Student: The target is glutamyl-tRNA synthetase from Thermosinus carboxydivorans: MTPEKRAWLVQVVAAVQDYISYAAQVVDHVDIFFKDEVEFESDEARQVLTDPDIPQVMAAFKSKLAALQVVVAPAVQAVLKGITKELKVGGKKVYMPIRVALTGRTHGLDLDKFIAIIGKERTLVRLQQTLAKIGL

The starting minibinder is: MEELFRQLNPTTQAVLVYLRAYLRDKYFEQKAAGKSKEEIRAELMKIADKYYRKVAKYEPNGEQLQQVLNEIVEEIVG

Backbone model:
């Protein structure tokens, strides 16, 4: 086996292992994909949504997600990265508030894949419900 | 199975793609451990039943979901 073919196989194995690891997390936490209401896991999670940048982050996210024709993980990732560039804020200021608003958690499943699973409509409805709950 | 799968809620369809991958990995893990087809089928059905119990109330087509889950396990085990 050539070094190039071995390096390629290592990348393939790593990609498969990452996919299986994510699938295990989806199965372990399956109900958060279907629940209508977000429950914050902690006060720290809730405090994420008090950042002054959140109104413009959420407005940009809602607009860009609504405009996506196909809601797949790479497209969602591009939306999230685009917001960080447009608003000139760090990725954590974009990713973390959206994650908390949709899942109530500060850690866990890849956000782009999570949004692709629940789809555009469920994402926007859940986001609106969470923001309304906290007065935004 | 394609027709029944398409009748399910789109979120359910997306989660089932990951569940199928998870069940297939479990199949190979247990086969490597020397378990019989019947033992593996029983284990995969336990996992599928846990999934069903967690999500059936969110899926309007619950009987179709149960049938799709059964077919996924049969596809994997043979």
């Amino acid at each position: 086996m050539t070094p190039e073919k071995r390096a390629w196989l290592v990348q393939v194995v790593a990609a498969v292992q990452d996919y299986i690891s994510y699938a295990a997390q989806v199965v372990d936490h399956v109900d958060i994909f279907f629940k209508d209401e977000v429950e914050f896991e902690s006060d720290e999670a809730r405090q994420v949504l008090t950042d002054p940048d959140i109104p413009q982050v959420m407005a940009a996210f809602k607009s860009k997600l609504a405009a996506l024709q196909v809601v797949v993980a790479p497209a969602v990732q591009a939306v999230l990265k685009g917001i960080t560039k447009e608003l000139k804020v760090g990725g954590k200021k974009v990713y973390m508030p959206i994650r908390v608003a949709l899942t109530g958690r500060t850690h866990g499943l890849d956000l782009d894949k999570f949004i692709a699973i629940i789809g555009k409509e469920r994402t926007l409805v859940r986001l609106q419900q969470t923001l309304a709950k906290i007065g935004l | 199975m394609e027709e029944l799968f398409r009748q399910l809620n789109p979120t359910t369809q997306a989660v089932l793609v990951y569940l199928r991958a998870y069940l297939r990995d479990k199949y190979f893990e247990q086969k490597a451990a020397g378990k019989s087809k019947e033992e593996i089928r029983a284990e995969l059905m336990k996992i599928a039943d846990k999934y069903y119990r967690k999500v059936a109330k969110y899926e309007p087509n619950g009987e179709q979901l149960q049938q799709v889950l059964n077919e996924i396990v049969e596809e994997i085990v043979g």

Tutor: Every structure and binding outcome here is a prediction from a modelled interface, not a measurement.

Student: What happens with L19F, K54N and Y58K?

Tutor: The modelled interaction gets much weaker. In the starting design, our template, Leu19 rests on the target's Val27, Lys54 on its Val30, and Tyr58 on its Phe34 and Lys35. The mutant has no reliable placement, so we cannot tell which change matters.

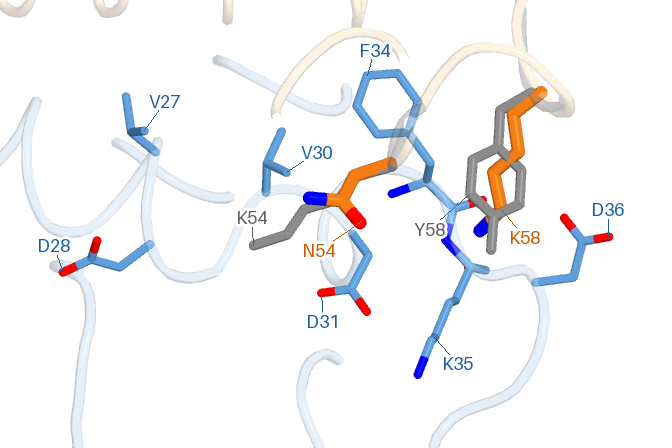
K54N and Y58K overlaid on the template's pose near target Val30, Phe34 and Lys35, with old side chains gray, new ones orange and target residues blue. Each close-up shows one of several predicted models, with close polar atoms joined by dashes; the text counts only contacts that most of the models share.

Student: How about A21V with Y22P?

Tutor: The predicted effect is strongly negative, and the pose becomes uncertain. In the template's second helix, Ala21 meets target Tyr19, while Tyr22 lies against target Ala24 and Val27. Proline removes that ring and lacks the backbone NH a helix needs, making it a plausible culprit, though valine may contribute.

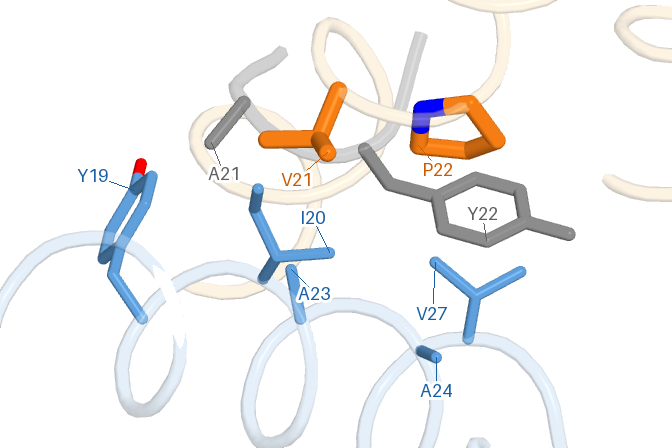
A21V and Y22P beside target Tyr19, Ala24 and Val27.

Student: And T11V, A21W and V55Y?

Tutor: This is expected to be a far weaker binder, with no dependable pose. Thr11 touches the target's Phe34 and Ile118 and hydrogen-bonds to its Arg122, a bond valine cannot make. Large rings also replace Ala21 and Val55, the latter facing target Val30 and Phe34, so crowding is possible.

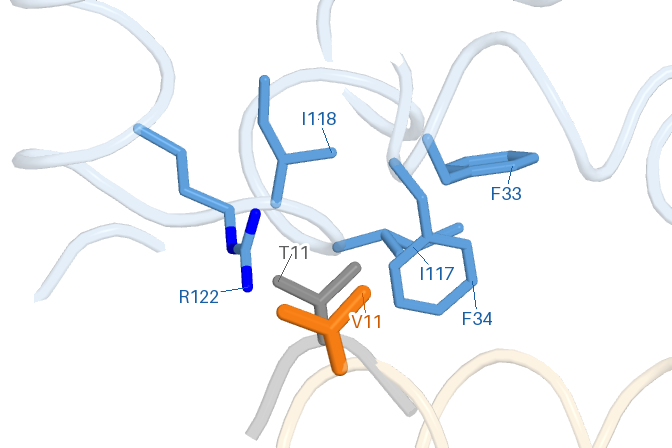
T11V near target Phe34, Ile118 and Arg122.

Student: What do L19V and Y58F do?

Tutor: They weaken the modelled interaction. The shorter Val19 hardly reaches target Val27, and Phe58 keeps target Phe34 but loses Lys35. The binder's Val15 also loses target Val26. Leucine's reach and tyrosine's hydroxyl may each help.

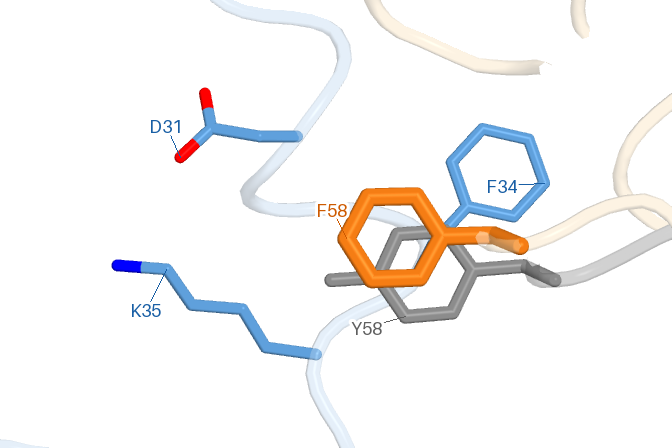
Y58F beside target Asp31, Phe34 and Lys35.

Student: What about Y18F and D25G?

Tutor: The predicted effect is negative. Phe18 retains the tyrosine's partners on the target: Tyr19, Tyr22, Ala23, Val26 and Ile117. Gly25, however, gives up aspartate's contact with target Ile20, and the binder's Ala14 and Val15 lose target Ile117 and Val26, respectively. Flexible glycine may loosen the helix, although the missing hydroxyl could matter too.

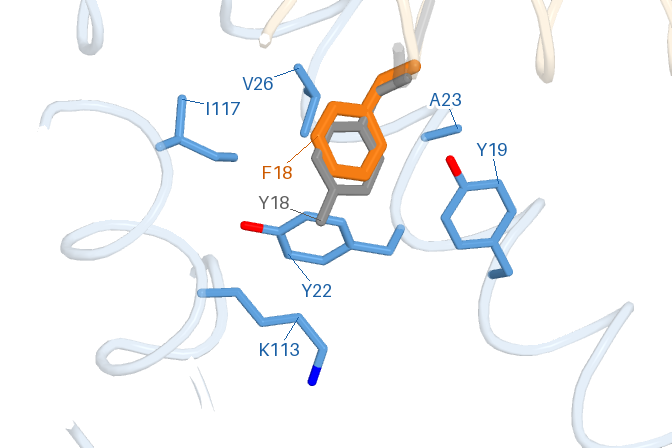
Y18F among target Tyr19, Tyr22, Ala23, Val26 and Ile117.

Student: How do T11I and Y51F fare?

Tutor: The modelled interaction gets stronger, and this mutant becomes the template. Ile11 trades threonine's hydrogen bond to target Arg122 for packing against it, while keeping target Phe34 and Ile118. Phe51, in the third helix, touches target Val30 as tyrosine did. Both mutations remove a hydroxyl, which probably suits these nonpolar surroundings, but their contributions cannot be separated.

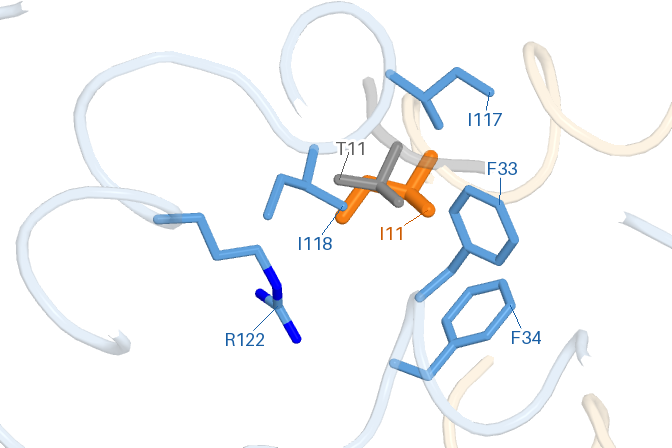
T11I beside target Phe34, Ile118 and Arg122.

Student: What comes of A21V and V55D?

Tutor: A much weaker binder is expected, and its position on the target is unclear. Aspartate puts a charge where Val55 met the target's Val30 and Phe34, and burying charge is costly. Valine might also crowd target Tyr19, where Ala21 fitted.

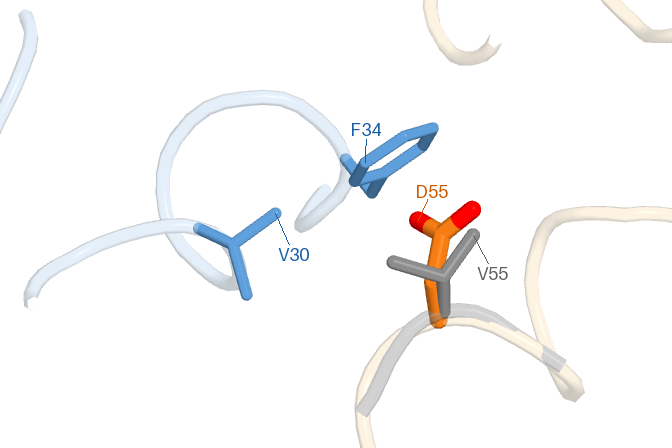
V55D overlaid on the template's pose beside target Val30 and Phe34.

Student: And V15T with N70E?

Tutor: The predicted effect is neutral, so neither is kept. Thr15, similar in shape to valine, holds on to target Val26, Val30 and Phe33 but loses Phe34. Position 70, in the fourth helix, makes no lasting target contact with either residue.

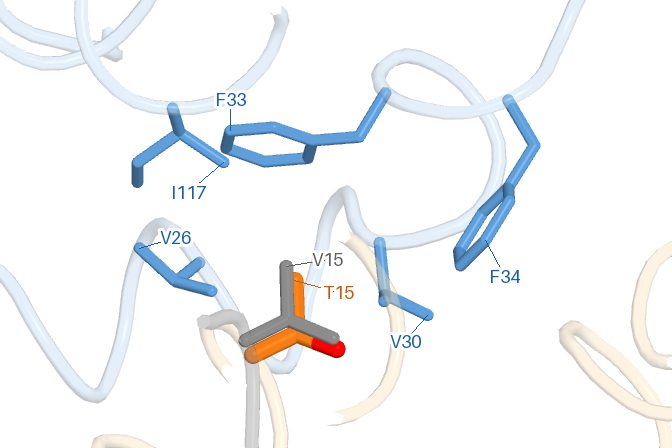
V15T near target Val26, Val30, Phe33 and Phe34.

Student: What if V15T comes with N9M and E29K?

Tutor: That mutant is expected to be a stronger binder, and all three mutations enter the template. Met9 reaches from a loop onto target Phe34, where asparagine made no steady contact. Thr15 keeps all of valine's partners this time, and Ile11 gains target Phe33. Position 29 stays off the target. Extra nonpolar packing around the phenylalanines is a plausible explanation, though methionine's own effect is not isolated.

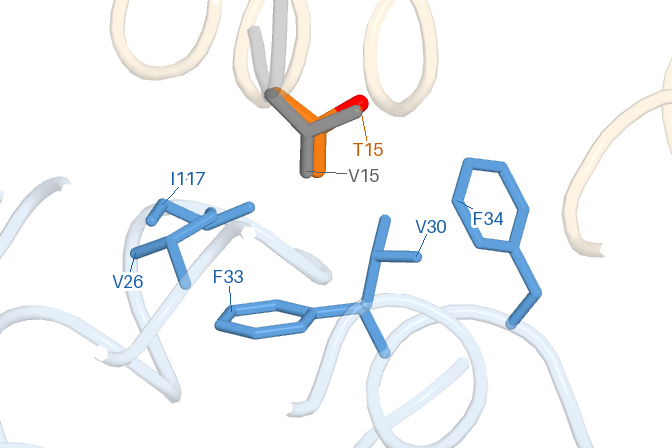
V15T beside target Val26, Val30, Phe33 and Phe34.

Student: How about V17Q, Q30M and K50G?

Tutor: The modelled interaction is essentially unchanged, and the template stays. Binder residue 17 only grazes target Tyr19, whether valine or glutamine, while positions 30 and 50 make no consistent contact before or after.

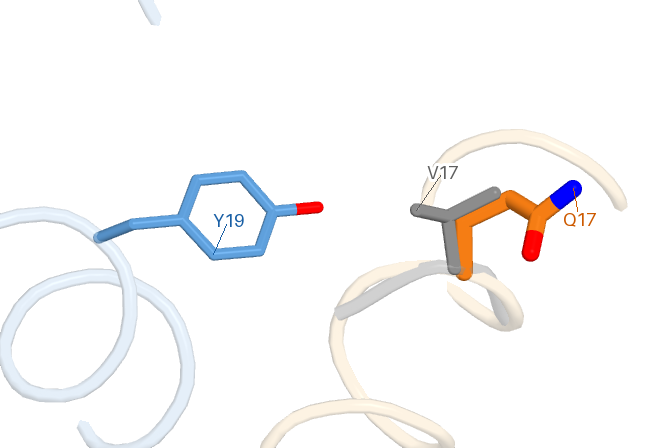
V17Q near target Tyr19.

Student: What do L8F and A56V give?

Tutor: No real change is predicted, so they are left behind. Neither the binder's loop position 8 nor its helical position 56 engages the target, with or without the added nonpolar bulk.

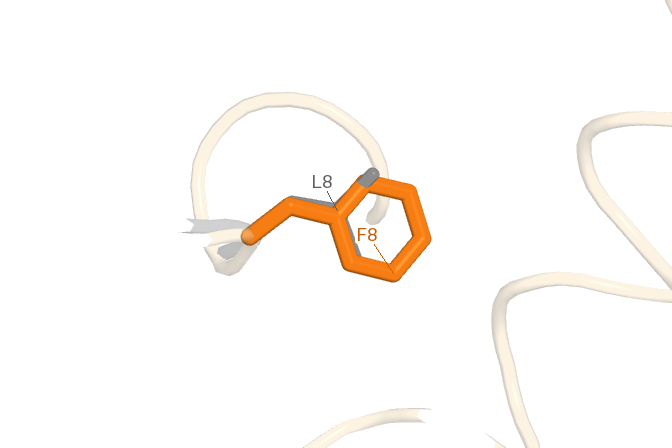
Close-up of L8F, with no target residue near enough to draw.

Student: And T12W, K54L and Y58K?

Tutor: The predicted effect is sharply negative, with no trustworthy pose. The template's Thr12 touches target Phe34, where tryptophan may not fit. Leucine replaces Lys54 against target Val30, and Lys58 swaps a ring on target Phe34 for a positive charge near target Lys35. Both mutants containing Y58K fare badly in the predictions, but each carries other changes.

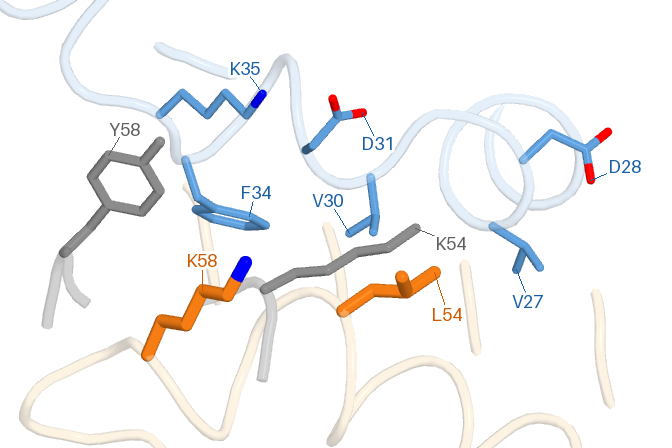
K54L and Y58K near target Val30, Phe34 and Lys35.

Student: What happens with Y18L, K54Y and V55I?

Tutor: The modelled interaction becomes far weaker. Leu18 loses target Ile117 while keeping tyrosine's other partners. Tyr54 still meets target Val30, and Ile55 still meets target Val30 and Phe34. An aromatic ring at 18 may span its site better, but the contacts alone hardly explain so large a drop.

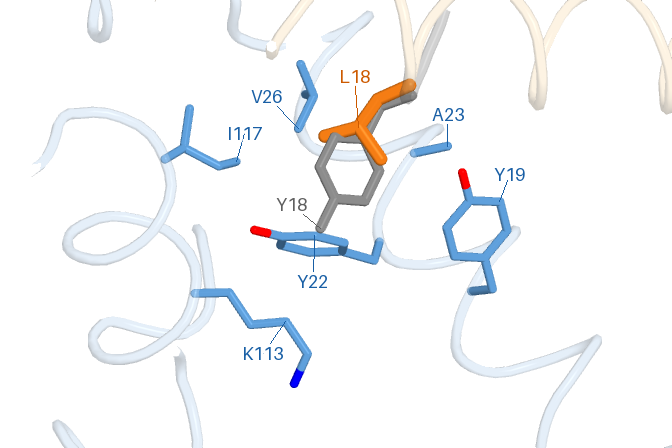
Y18L near target Tyr19, Tyr22, Val26 and Ile117.

Student: How about M9Y, I11Y and Y22W?

Tutor: Expect a much weaker binder. Tyr9 keeps target Phe34, and Trp22 adds target Ile20 to Ala24 and Val27. Tyr11 forms hydrogen bonds to target Arg122 and the backbone of Ile118, but loses Phe33, while the binder's Thr15 loses target Phe34. The larger rings may disturb the fit around the phenylalanines more than the new bonds can repay.

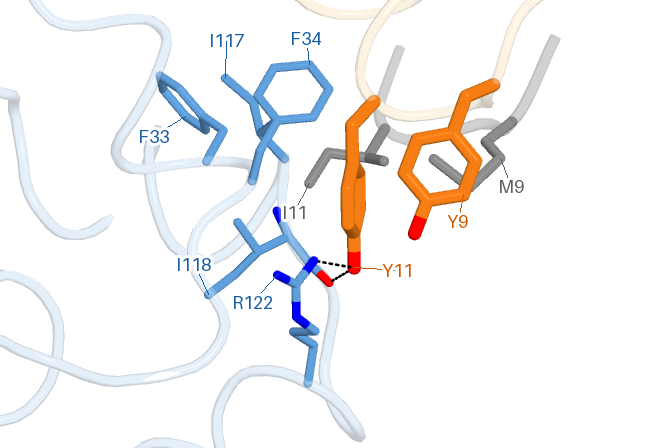
I11Y and M9Y beside target Phe33, Phe34, Ile118 and Arg122.

Student: What about L19E, D25E and K54N?

Tutor: The modelled interaction weakens greatly, leaving the pose unresolved. Glu19 brings a charge to the spot where leucine covered target Val27, a likely mismatch. The other mutations lengthen the side chain that met target Ile20 and shorten the one that met target Val30.

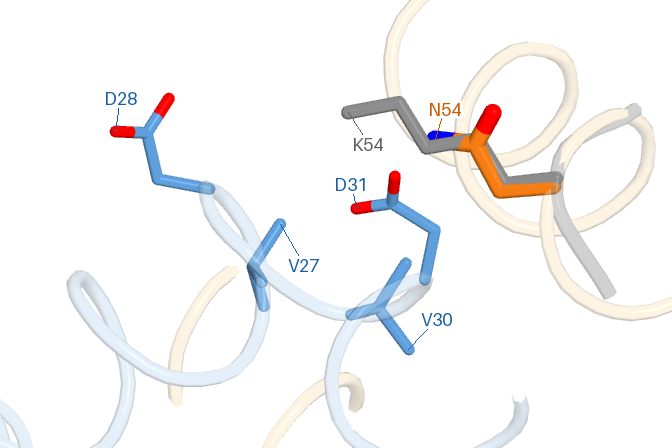
K54N overlaid on the template's pose near target Val27, Asp28, Val30 and Asp31.

Student: And M9T, T15V and D25N?

Tutor: Their predicted effect is heavily negative, and no convincing pose emerges. Valine at 15 was tolerated in earlier templates, so suspicion falls more on losing methionine's reach to target Phe34, or aspartate's charge beside target Ile20. That remains an inference.

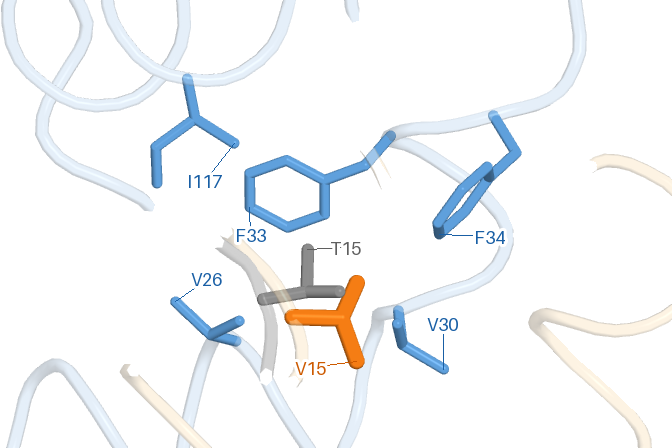
T15V overlaid on the template's pose near target Val26, Val30, Phe33 and Phe34.

Student: What do Y22E, F51M and Y58L do?

Tutor: They are expected to make a far weaker binder, with no well-defined placement. Each removes an aromatic ring: Tyr22 from target Ala24 and Val27, Phe51 from target Val30, and Tyr58 from target Phe34 and Lys35. Glutamate seems especially ill-suited to its nonpolar patch, though all three could contribute.

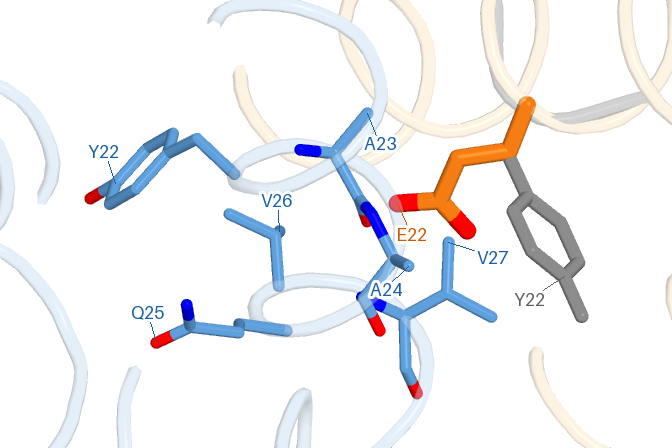
Y22E overlaid on the template's pose near target Ala23, Ala24 and Val27.

Student: How do L4E and V17Q fare?

Tutor: The predicted effect is negligible, and neither is kept. Position 4, in the binder's first helix, has no stable target contact either way, and Gln17 again only brushes target Tyr19, as valine does.

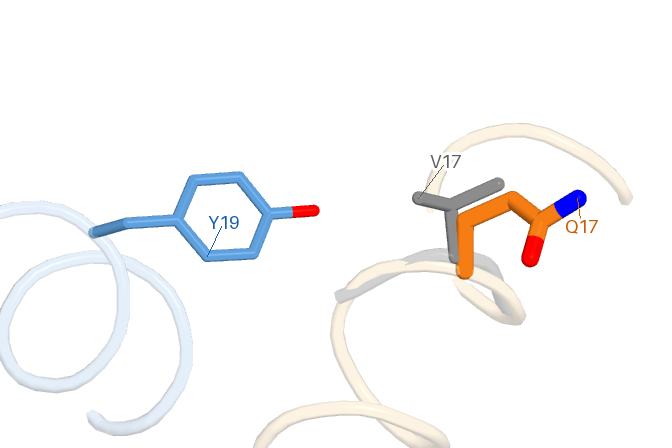
V17Q beside target Tyr19.

Student: Which design comes out best overall?

Tutor: The template carrying N9M, T11I, V15T, E29K and Y51F. It has a confidently modelled interface and is predicted to bind much more strongly than the start. Its sequence is: MEELFRQLMPITQATLVYLRAYLRDKYFKQKAAGKSKEEIRAELMKIADKFYRKVAKYEPNGEQLQQVLNEIVEEIVG

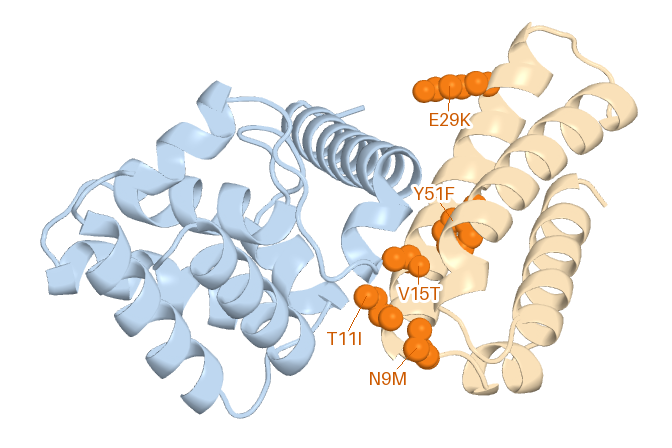
The whole final complex, with the target pale blue, the binder pale orange and side chains that differ from the start as orange spheres.

Student: So what does this target want from a binder?

Tutor: The predictions favor closely fitted, mostly nonpolar packing from the binder's second and third helices and a nearby loop. Around the target's Phe33, Phe34 and Ile118, that means methionine at 9, isoleucine at 11 and compact residues at 12 and 15. A side-chain hydrogen bond from 11 to target Arg122 appears dispensable.

Further along, they favor the binder's Tyr18 spanning target Tyr19 to Ile117, small Ala14 and Ala21 on either side, Leu19 and Tyr22 covering target Val27, and Asp25 beside target Ile20. On the third helix, Phe51, Lys54 and Val55 cover target Val30, while Tyr58 meets target Phe34 and Lys35.

They disfavor mutants that put acidic residues at 19, 22 or 55, proline or glycine in the second helix, large rings in place of compact contact residues, or nonaromatic residues at 18 or 58. Peripheral positions such as 4, 8 and 17 look tolerant. Since the mutations always come in groups, each single-position preference remains an inference.